The target is a reverse transcriptase domain-containing protein from Brachyspira, possibly a single domain of it.

Target sequence: MPDPLEDEGIEREVEKILLLGNDDENSLNMLDNLRRAILDLNLDLSIKYTDSKGTMSYYGVMTLPALIVNDELISYGEVLDREKIVNILKEKL

Starting nanobody, numbered sequentially along the chain: QVQLVESGGSLVQPGGSLRLSCAASGRTYSLNGMGWFRQAPGKEREFVAAINLFLGTTNYADSAKGRFTLSRDNTKNTVYLQMNSLKPDDTAVYYCAATNYLRDLSSEERYEYWGQGTQVTVSS

Predicted structure:
């Protein structure tokens, strides 16, 4: 009888929503659009928001803001509007 | 990357009032909620009150309703807990905490950032 095991490895927790951004107007506008989209969809999620160089390097991002959903880079270097983010979250989540 | 500093904890008599402050610094623009928890000796830490920084709504534990009021300054970087009609049962270390969640802010596991705590003692 096979022994049911948990995952063998310890995986680092993958954020459902990660926004790379700083305190520039474009980054903050993207953050507000993301907040509105999450509320529009009644999603119960946290937003990880950082401009850490290590995190940017890990995802290969050179230009802020950048949206990552379920560890997938969705966009970078542009401010997505609320409706576009809603459609992205519907598709990826 | 976010630091929280509580202040205002003190010894007060039963029936007295006290105002706690929590100042947030660092990358505060990412915060979606701030709240207060407390831990009395020998008890588990419990929720007291929280404010949704994006929506402006507040939520209170039953033990705080009608006696405690949570408010914030215009910058949204500082929150205040006004505590009135204090009782000995309110004696605890009060912790400020902050979260990136937009909903259900009474759950302490949602809070990523915590202050060091401030002691409130209600005794005659």
């Amino acid at each position: 009888m096979p022994d049911p095991l948990e995952d063998e490895g310890i995986e680092r927790e993958v954020e459902k929503i990660l926004l790379l951004g700083n305190d520039d107007e474009n980054s903050l506008n993207m953050l507000d659009n993301l907040r509105r989209a999450i509320l529009d969809l009644n999603l119960d999620l946290s937003i990880k928001y950082t401009d850490s160089k290590g995190t940017m390097s890990y995802y290969g991002v050179m230009t802020l803001p950048a949206l990552i959903v379920n560890d997938e880079l969705i966009s970078y270097g542009e401010v997505l509007d609320r409706e576009k983010i809603v459609n992205i979250l519907k598709e990826k989540l | 990357q976010v630091q929280l500093v509580e202040s205002g904890g003190s010894l007060v008599q039963p029936g007295g009032s006290l105002r706690l402050s929590c100042a947030a610094s660092g990358r505060t623009y990412s915060l979606n909620g701030m709240g207060w928890f407390r831990q009395a000796p020998g008890k588990e830490r419990e929720f007291v009150a929280a404010i949704n920084l994006f929506l402006g709504t507040t939520n209170y534990a039953d033990s705080a309703k009608g006696r405690f009021t949570l408010s914030r300054d215009n910058t949204k970087n500082t929150v205040y807990l006004q505590m009135n009609s204090l009782k000995p049962d309110d004696t605890a270390v009060y912790y400020c905490a902050a979260t990136n969640y937009l909903r259900d802010l009474s759950s302490e596991e949602r809070y990523e950032y915590w202050g060091q705590g401030t002691q409130v003692t209600v005794s005659s």

All structures and effects on binding are computed predictions rather than measurements.

Problem: The starting nanobody serves as the template. Its CDR1 residue Tyr29 packs against target Asn22, Asp23, Leu28 and Tyr49, and hydrogen-bonds through its backbone to target Arg35. What happens with alanine in place of Tyr29?

Solution: Predicted binding is essentially unchanged, and the template stays. Ala29 gives up the packing but keeps the backbone bond, while binder Leu31 loses its own backbone bond to Arg35. The ring appears dispensable.

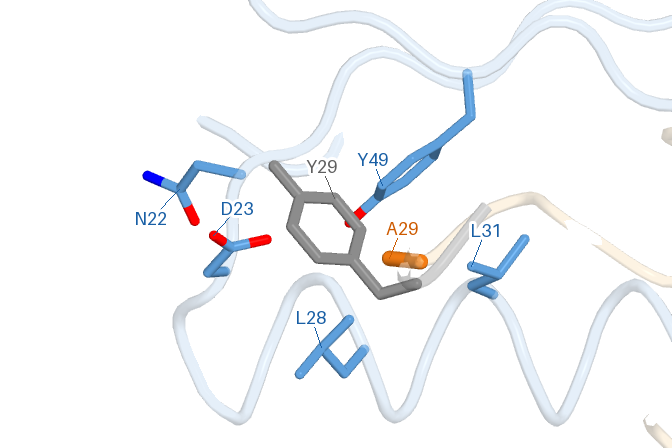
Alanine in place of Tyr29 near target Asp23, Leu28 and Tyr49, with the old side chain gray, the new one orange and target residues blue. In every panel, a dashed line is a polar contact in that particular model; the text follows the consensus of the predictions, so the two can differ.

Problem: In CDR2, Leu55 rests against Leu39 on a target helix. How does asparagine in place of Leu55 fare?

Solution: The edit is predicted to weaken binding. Asn55 makes no lasting contact with the target, probably because a polar amide is a poor partner for leucine.

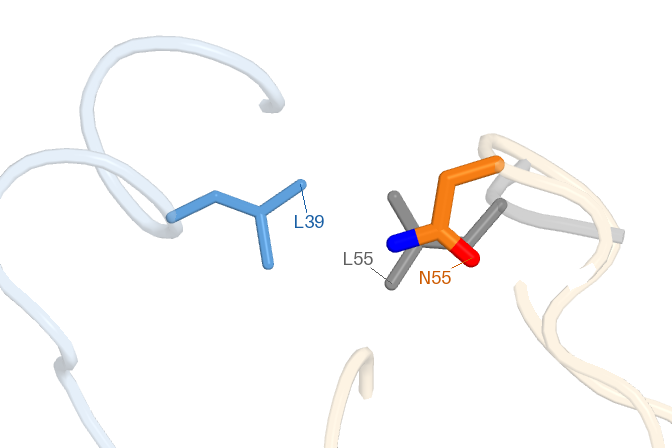
Asparagine in place of Leu55, with target Leu39.

Problem: What about tyrosine in place of Leu55, facing the same target Leu39?

Solution: This candidate is inferior by the score. Tyr55 still packs against Leu39, so no lost contact explains the result. Together with asparagine, it suggests that the spot prefers a compact, nonpolar side chain.

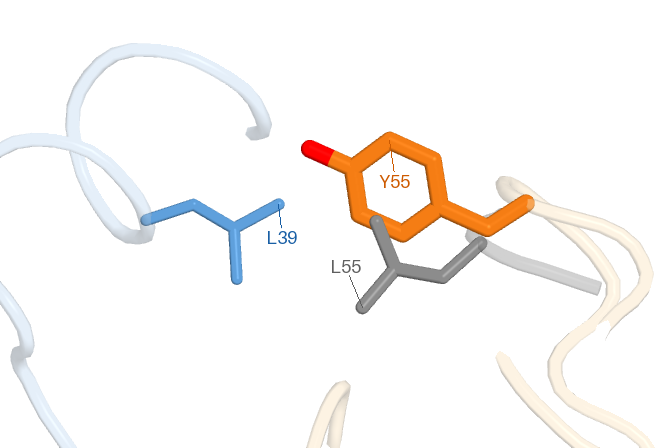
Tyrosine in place of Leu55, with target Leu39.

Problem: Leu102 in CDR3 lies against Arg35, Ile38 and Leu39 of the target helix. What follows from valine in place of Leu102, together with glycine in place of Tyr29 beside target Leu28 and Tyr49?

Solution: The pair is predicted to destabilize the complex severely, and no reliable binding arrangement emerges. Valine may reach the helix poorly and glycine may loosen CDR1, but their effects cannot be separated.

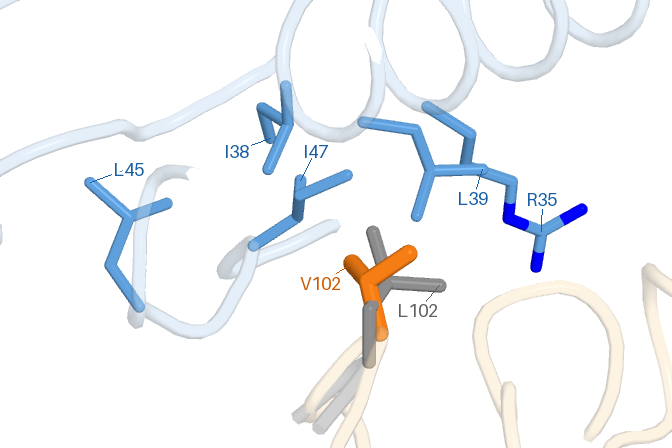
Valine in place of Leu102, with target Arg35, Ile38 and Leu39.

Problem: Tyr101 in CDR3 covers Leu45 and Ser46 in a target loop, while Leu102 meets the helix. What is the effect of serine in place of Tyr101 with proline in place of Leu102?

Solution: These edits are predicted to impair binding greatly, leaving the nanobody's placement uncertain. Two neighboring packing side chains shrink at once, and proline also constrains the backbone, so either edit could be responsible.

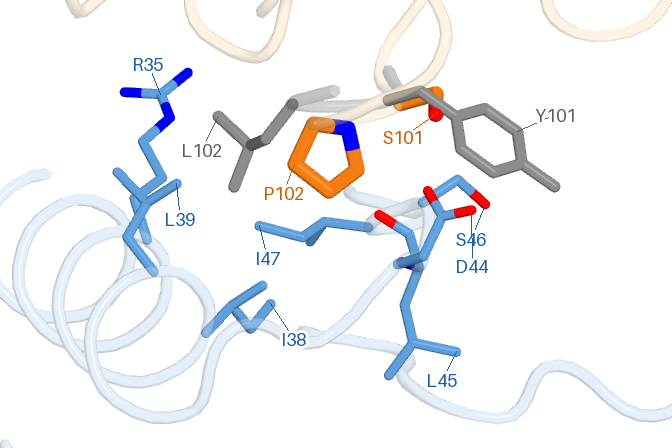
Serine in place of Tyr101 and proline in place of Leu102, overlaid on the template's pose near target Ile38, Leu39, Leu45 and Ser46.

Problem: What does asparagine in place of Tyr101 do at target Leu45 and Ser46?

Solution: This single edit is predicted to weaken binding sharply. Asn101 only grazes Ser46 and no longer reaches Leu45. The broad tyrosine ring probably supplies packing that a short amide cannot.

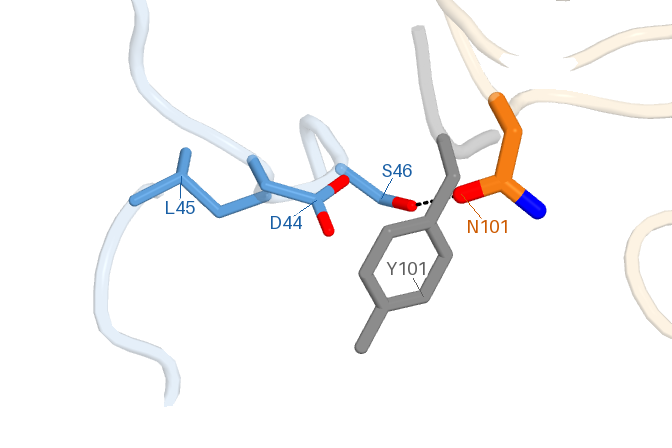
Asparagine in place of Tyr101, with target Asp44, Leu45 and Ser46.

Problem: Asp104 in CDR3 sits near a like charge, target Asp44. How does phenylalanine in place of Asp104 fare with glutamine in place of Tyr101, the residue over target Leu45 and Ser46?

Solution: The candidate is inferior by the score. Phe104 packs against Asp44, while Gln101 merely brushes Asp44 and Ser46. Losing the tyrosine may outweigh any relief from repulsion, though neither edit is tested alone.

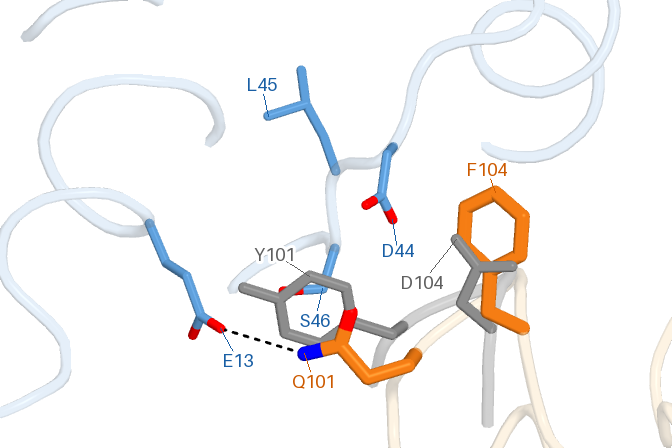
Glutamine in place of Tyr101 and phenylalanine in place of Asp104, with target Asp44, Leu45 and Ser46.

Problem: Tyr29 touches target Asp23 and its surroundings, and Leu102 touches the target helix. What comes of serine in place of Tyr29 and phenylalanine in place of Leu102?

Solution: The combination is predicted to destabilize the complex. Ser29 hydrogen-bonds to Asp23 and keeps the backbone bond to target Arg35, and Phe102 meets the same helix residues as leucine. Binder Arg27 gains a salt bridge to Asp23, while binder Leu31 loses its bond to Arg35. These contacts offer no clear explanation, although the bulkier ring may fit less well.

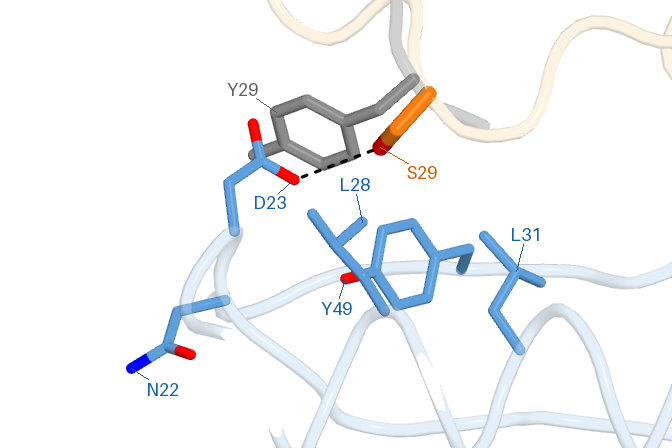
Serine in place of Tyr29, with target Asp23, Leu28 and Tyr49.

Problem: In CDR1, Arg27 forms a salt bridge with target Asp51, and Ser30 lies against target Tyr49. What happens with tyrosine in place of Arg27 and threonine in place of Ser30?

Solution: The edits are predicted to impair binding. Thr30 keeps the Tyr49 contact, but Tyr27 only skims target Gly21, Tyr49, Thr50 and Asp51. The missing salt bridge is a plausible cause, though threonine may contribute.

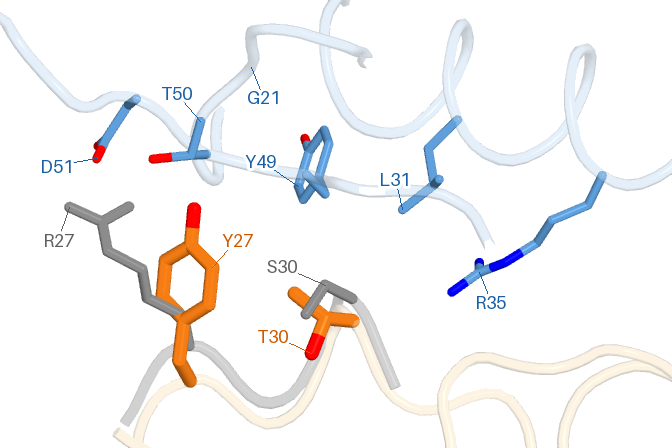
Tyrosine in place of Arg27 and threonine in place of Ser30, with target Gly21, Tyr49 and Asp51.

Problem: How does histidine in place of Tyr101 fare against target Leu45 and Ser46?

Solution: It is predicted to weaken binding. His101 packs against Ser46 alone, and binder Leu31 loses its bond to target Arg35. The penalty is milder than with asparagine, suggesting that a smaller ring recovers part of tyrosine's packing.

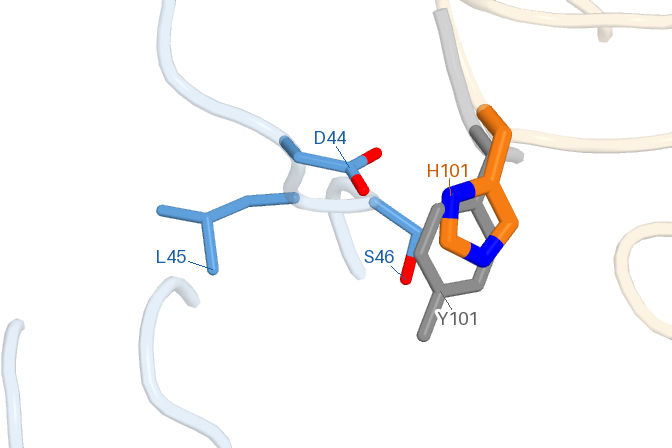
Histidine in place of Tyr101, with target Leu45 and Ser46.

Problem: Glu112 in CDR3 has no stable target contact, while Tyr101 covers target Leu45 and Ser46. What results from arginine in place of Tyr101 and lysine in place of Glu112?

Solution: By the score, this candidate is inferior. Arg101 trades the packing for a salt bridge to target Asp44, and Lys112 makes no lasting contact. CDR1 also loses contacts with target Asn22, Tyr49 and Arg35. A charge pair may be a poor substitute for the ring, but the lysine's share is unknown.

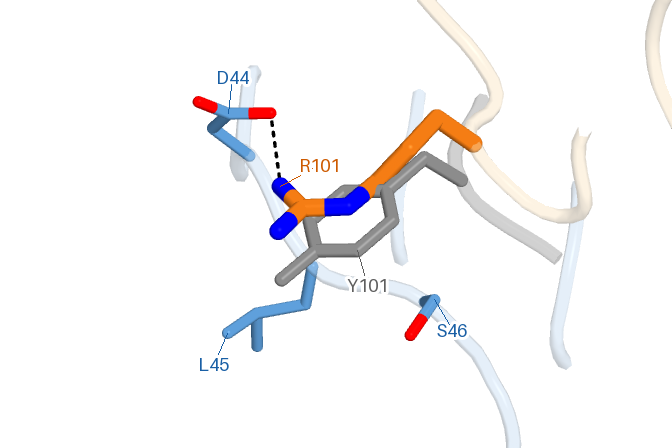
Arginine in place of Tyr101, with target Asp44, Leu45 and Ser46.

Problem: Phe54 in CDR2 packs against target Arg35, Arg36 and Leu39. What about arginine in place of Phe54, with phenylalanine in place of Tyr101 over target Leu45 and Ser46?

Solution: The pair is predicted to destabilize the complex greatly, with no dependable pose. Arg54 would bring positive charge beside two target arginines, a likely source of repulsion, though the missing hydroxyl at 101 could also matter.

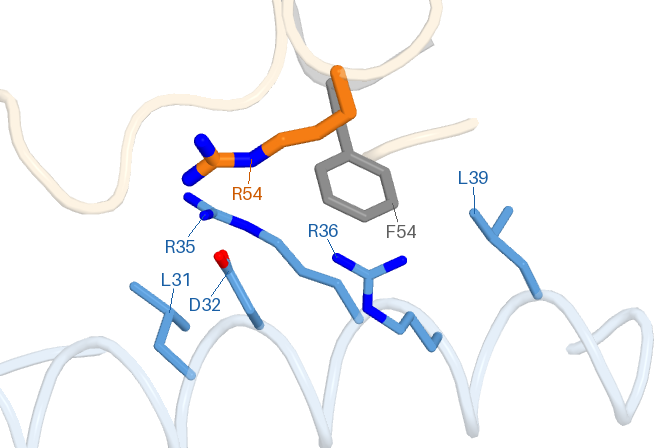
Arginine in place of Phe54, overlaid on the template's pose near target Arg35, Arg36 and Leu39.

Problem: What is the effect of phenylalanine in place of both Tyr29, beside target Asp23 and Tyr49, and Leu102, on the target helix?

Solution: The candidate is far inferior by the score, and its docking is uncertain. Phe102 retains a pose when paired with Ser29, so the two rings may be hard to accommodate together. No reliable contacts are available to support this.

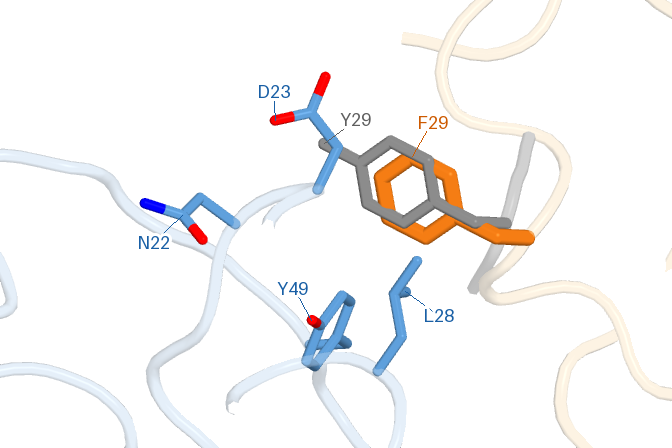
Phenylalanine in place of Tyr29, with target Asp23, Leu28 and Tyr49.

Problem: In CDR3, Asn100 shares a backbone hydrogen bond with target Ile47, and Arg110 forms a salt bridge with target Asp44. What happens with glutamate in place of Asn100 and lysine in place of Arg110?

Solution: The pair is predicted to strengthen binding, and this candidate becomes the template. Lys110 keeps the salt bridge, while Glu100 lightly touches the target from Leu45 to Lys48. Binder Tyr101 and Arg103 gain packing against Asp44, although CDR1 loses its Asn22 contact and one bond to Arg35. Attraction between Glu100 and Lys48 may help, but neither edit can take sole credit.

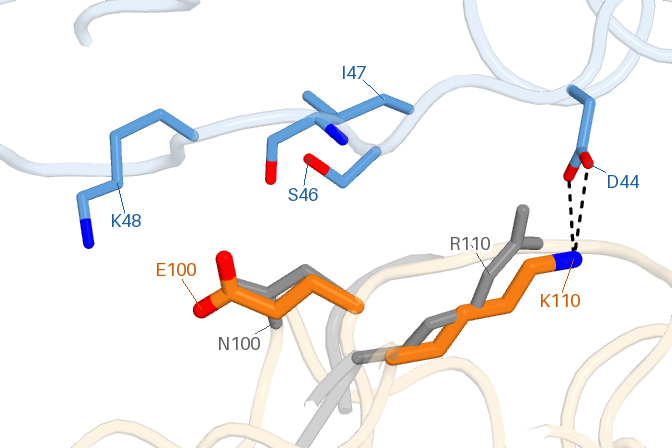
Glutamate in place of Asn100 and lysine in place of Arg110, with target Asp44, Ile47 and Lys48.

Problem: Leu53 in CDR2 makes no consistent contact with the target. What does tryptophan in place of Leu53 do?

Solution: It is predicted to impair binding. Trp53 finds no target partner either, and binder Arg103 loses its packing against target Asp44. Any effect is presumably indirect, perhaps through crowding of the binder's loops.

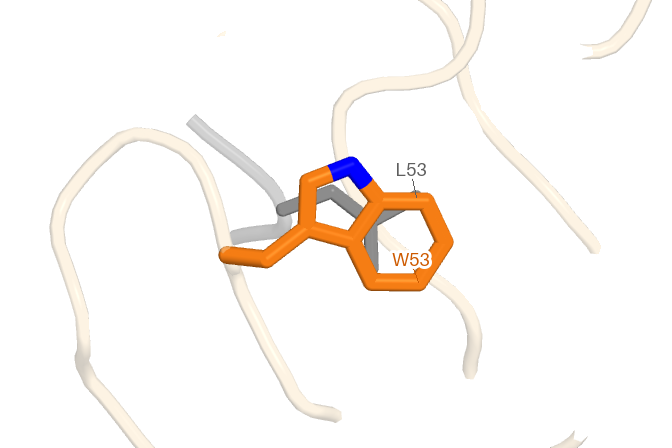
Tryptophan in place of Leu53, with no target residue near enough to show.

Problem: In the present template, Tyr29 hydrogen-bonds to target Asp23, packs against Asp23, Leu28 and Tyr49, and keeps its backbone bond to Arg35. How does alanine in place of Tyr29 fare here?

Solution: The edit is predicted to stabilize the complex, and it joins Glu100 and Lys110 in the template. Ala29 retains only the backbone bond. Binder Arg27 gains a salt bridge to Asp23, while binder Arg103 loses a hydrogen bond to target Asn42. Removing the ring may give Arg27 access to Asp23. The same edit is neutral in the starting nanobody, so its value seems to depend on context.

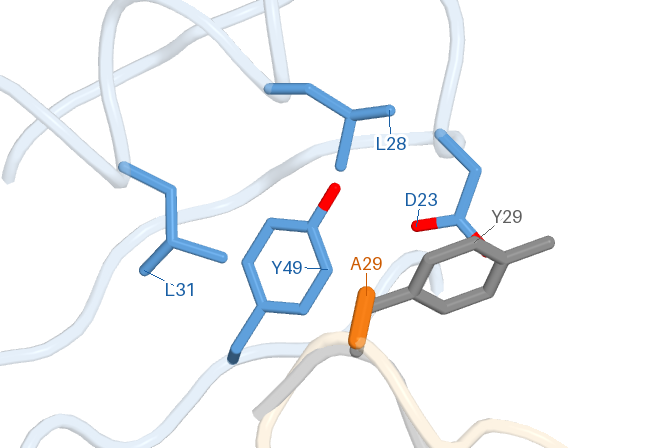
Alanine in place of Tyr29, with target Asp23, Leu28 and Tyr49.

Problem: Binder Leu31 in CDR1 now only grazes target Arg35. What follows from aspartate in place of Leu31?

Solution: The edit is predicted to weaken binding, so the template stays. Asp31 also just grazes Arg35, forming no salt bridge. Binder Arg103 regains its bond to target Asn42, but binder Arg27 loses one to the backbone of target Gly21. Leucine may help hold CDR1 in shape.

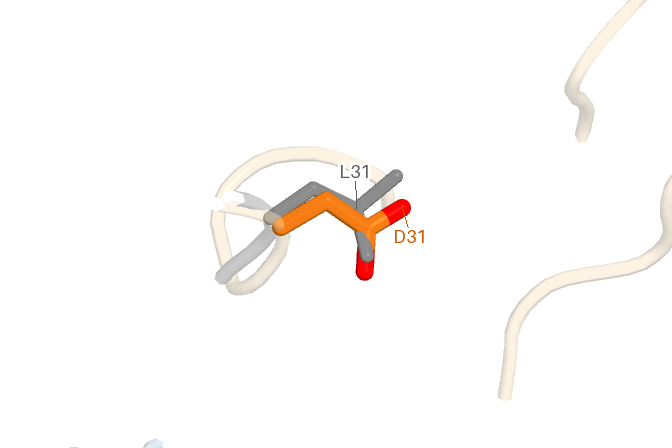
Aspartate in place of binder Leu31, with no target residue near enough to show.

The best design carries Ala29, Glu100 and Lys110. It is far superior to the starting nanobody by the score, and its interface is predicted with confidence.

Final sequence: QVQLVESGGSLVQPGGSLRLSCAASGRTASLNGMGWFRQAPGKEREFVAAINLFLGTTNYADSAKGRFTLSRDNTKNTVYLQMNSLKPDDTAVYYCAATEYLRDLSSEEKYEYWGQGTQVTVSS

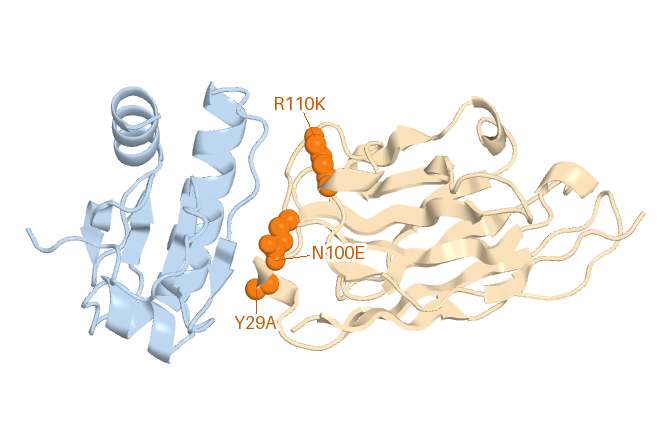
The final complex, with the target pale blue, the binder pale orange and the changed side chains as orange spheres.

The predictions favor nonpolar side chains against the target helix, with binder Phe54, Leu55 and Leu102 gathered around target Leu39. They also favor tyrosine at binder position 101, over target Leu45 and Ser46. Position 29 can be as small as alanine and still offer its backbone to target Arg35, which also bonds to binder Asn32.

Around this packing, the final model pairs opposite charges: binder Arg27 with target Asp23, binder Lys110 with target Asp44, and binder Glu100 and Glu112 with target Lys48. Glu100 also makes a backbone bond to target Ile47.

The predictions argue against smaller polar residues at binder position 101, asparagine or tyrosine at 55, tryptophan at 53 and aspartate at 31. On the weaker evidence of paired edits, they also discourage replacing Leu102, removing the charge of Arg27, or placing arginine at 54 beside the target's own arginines.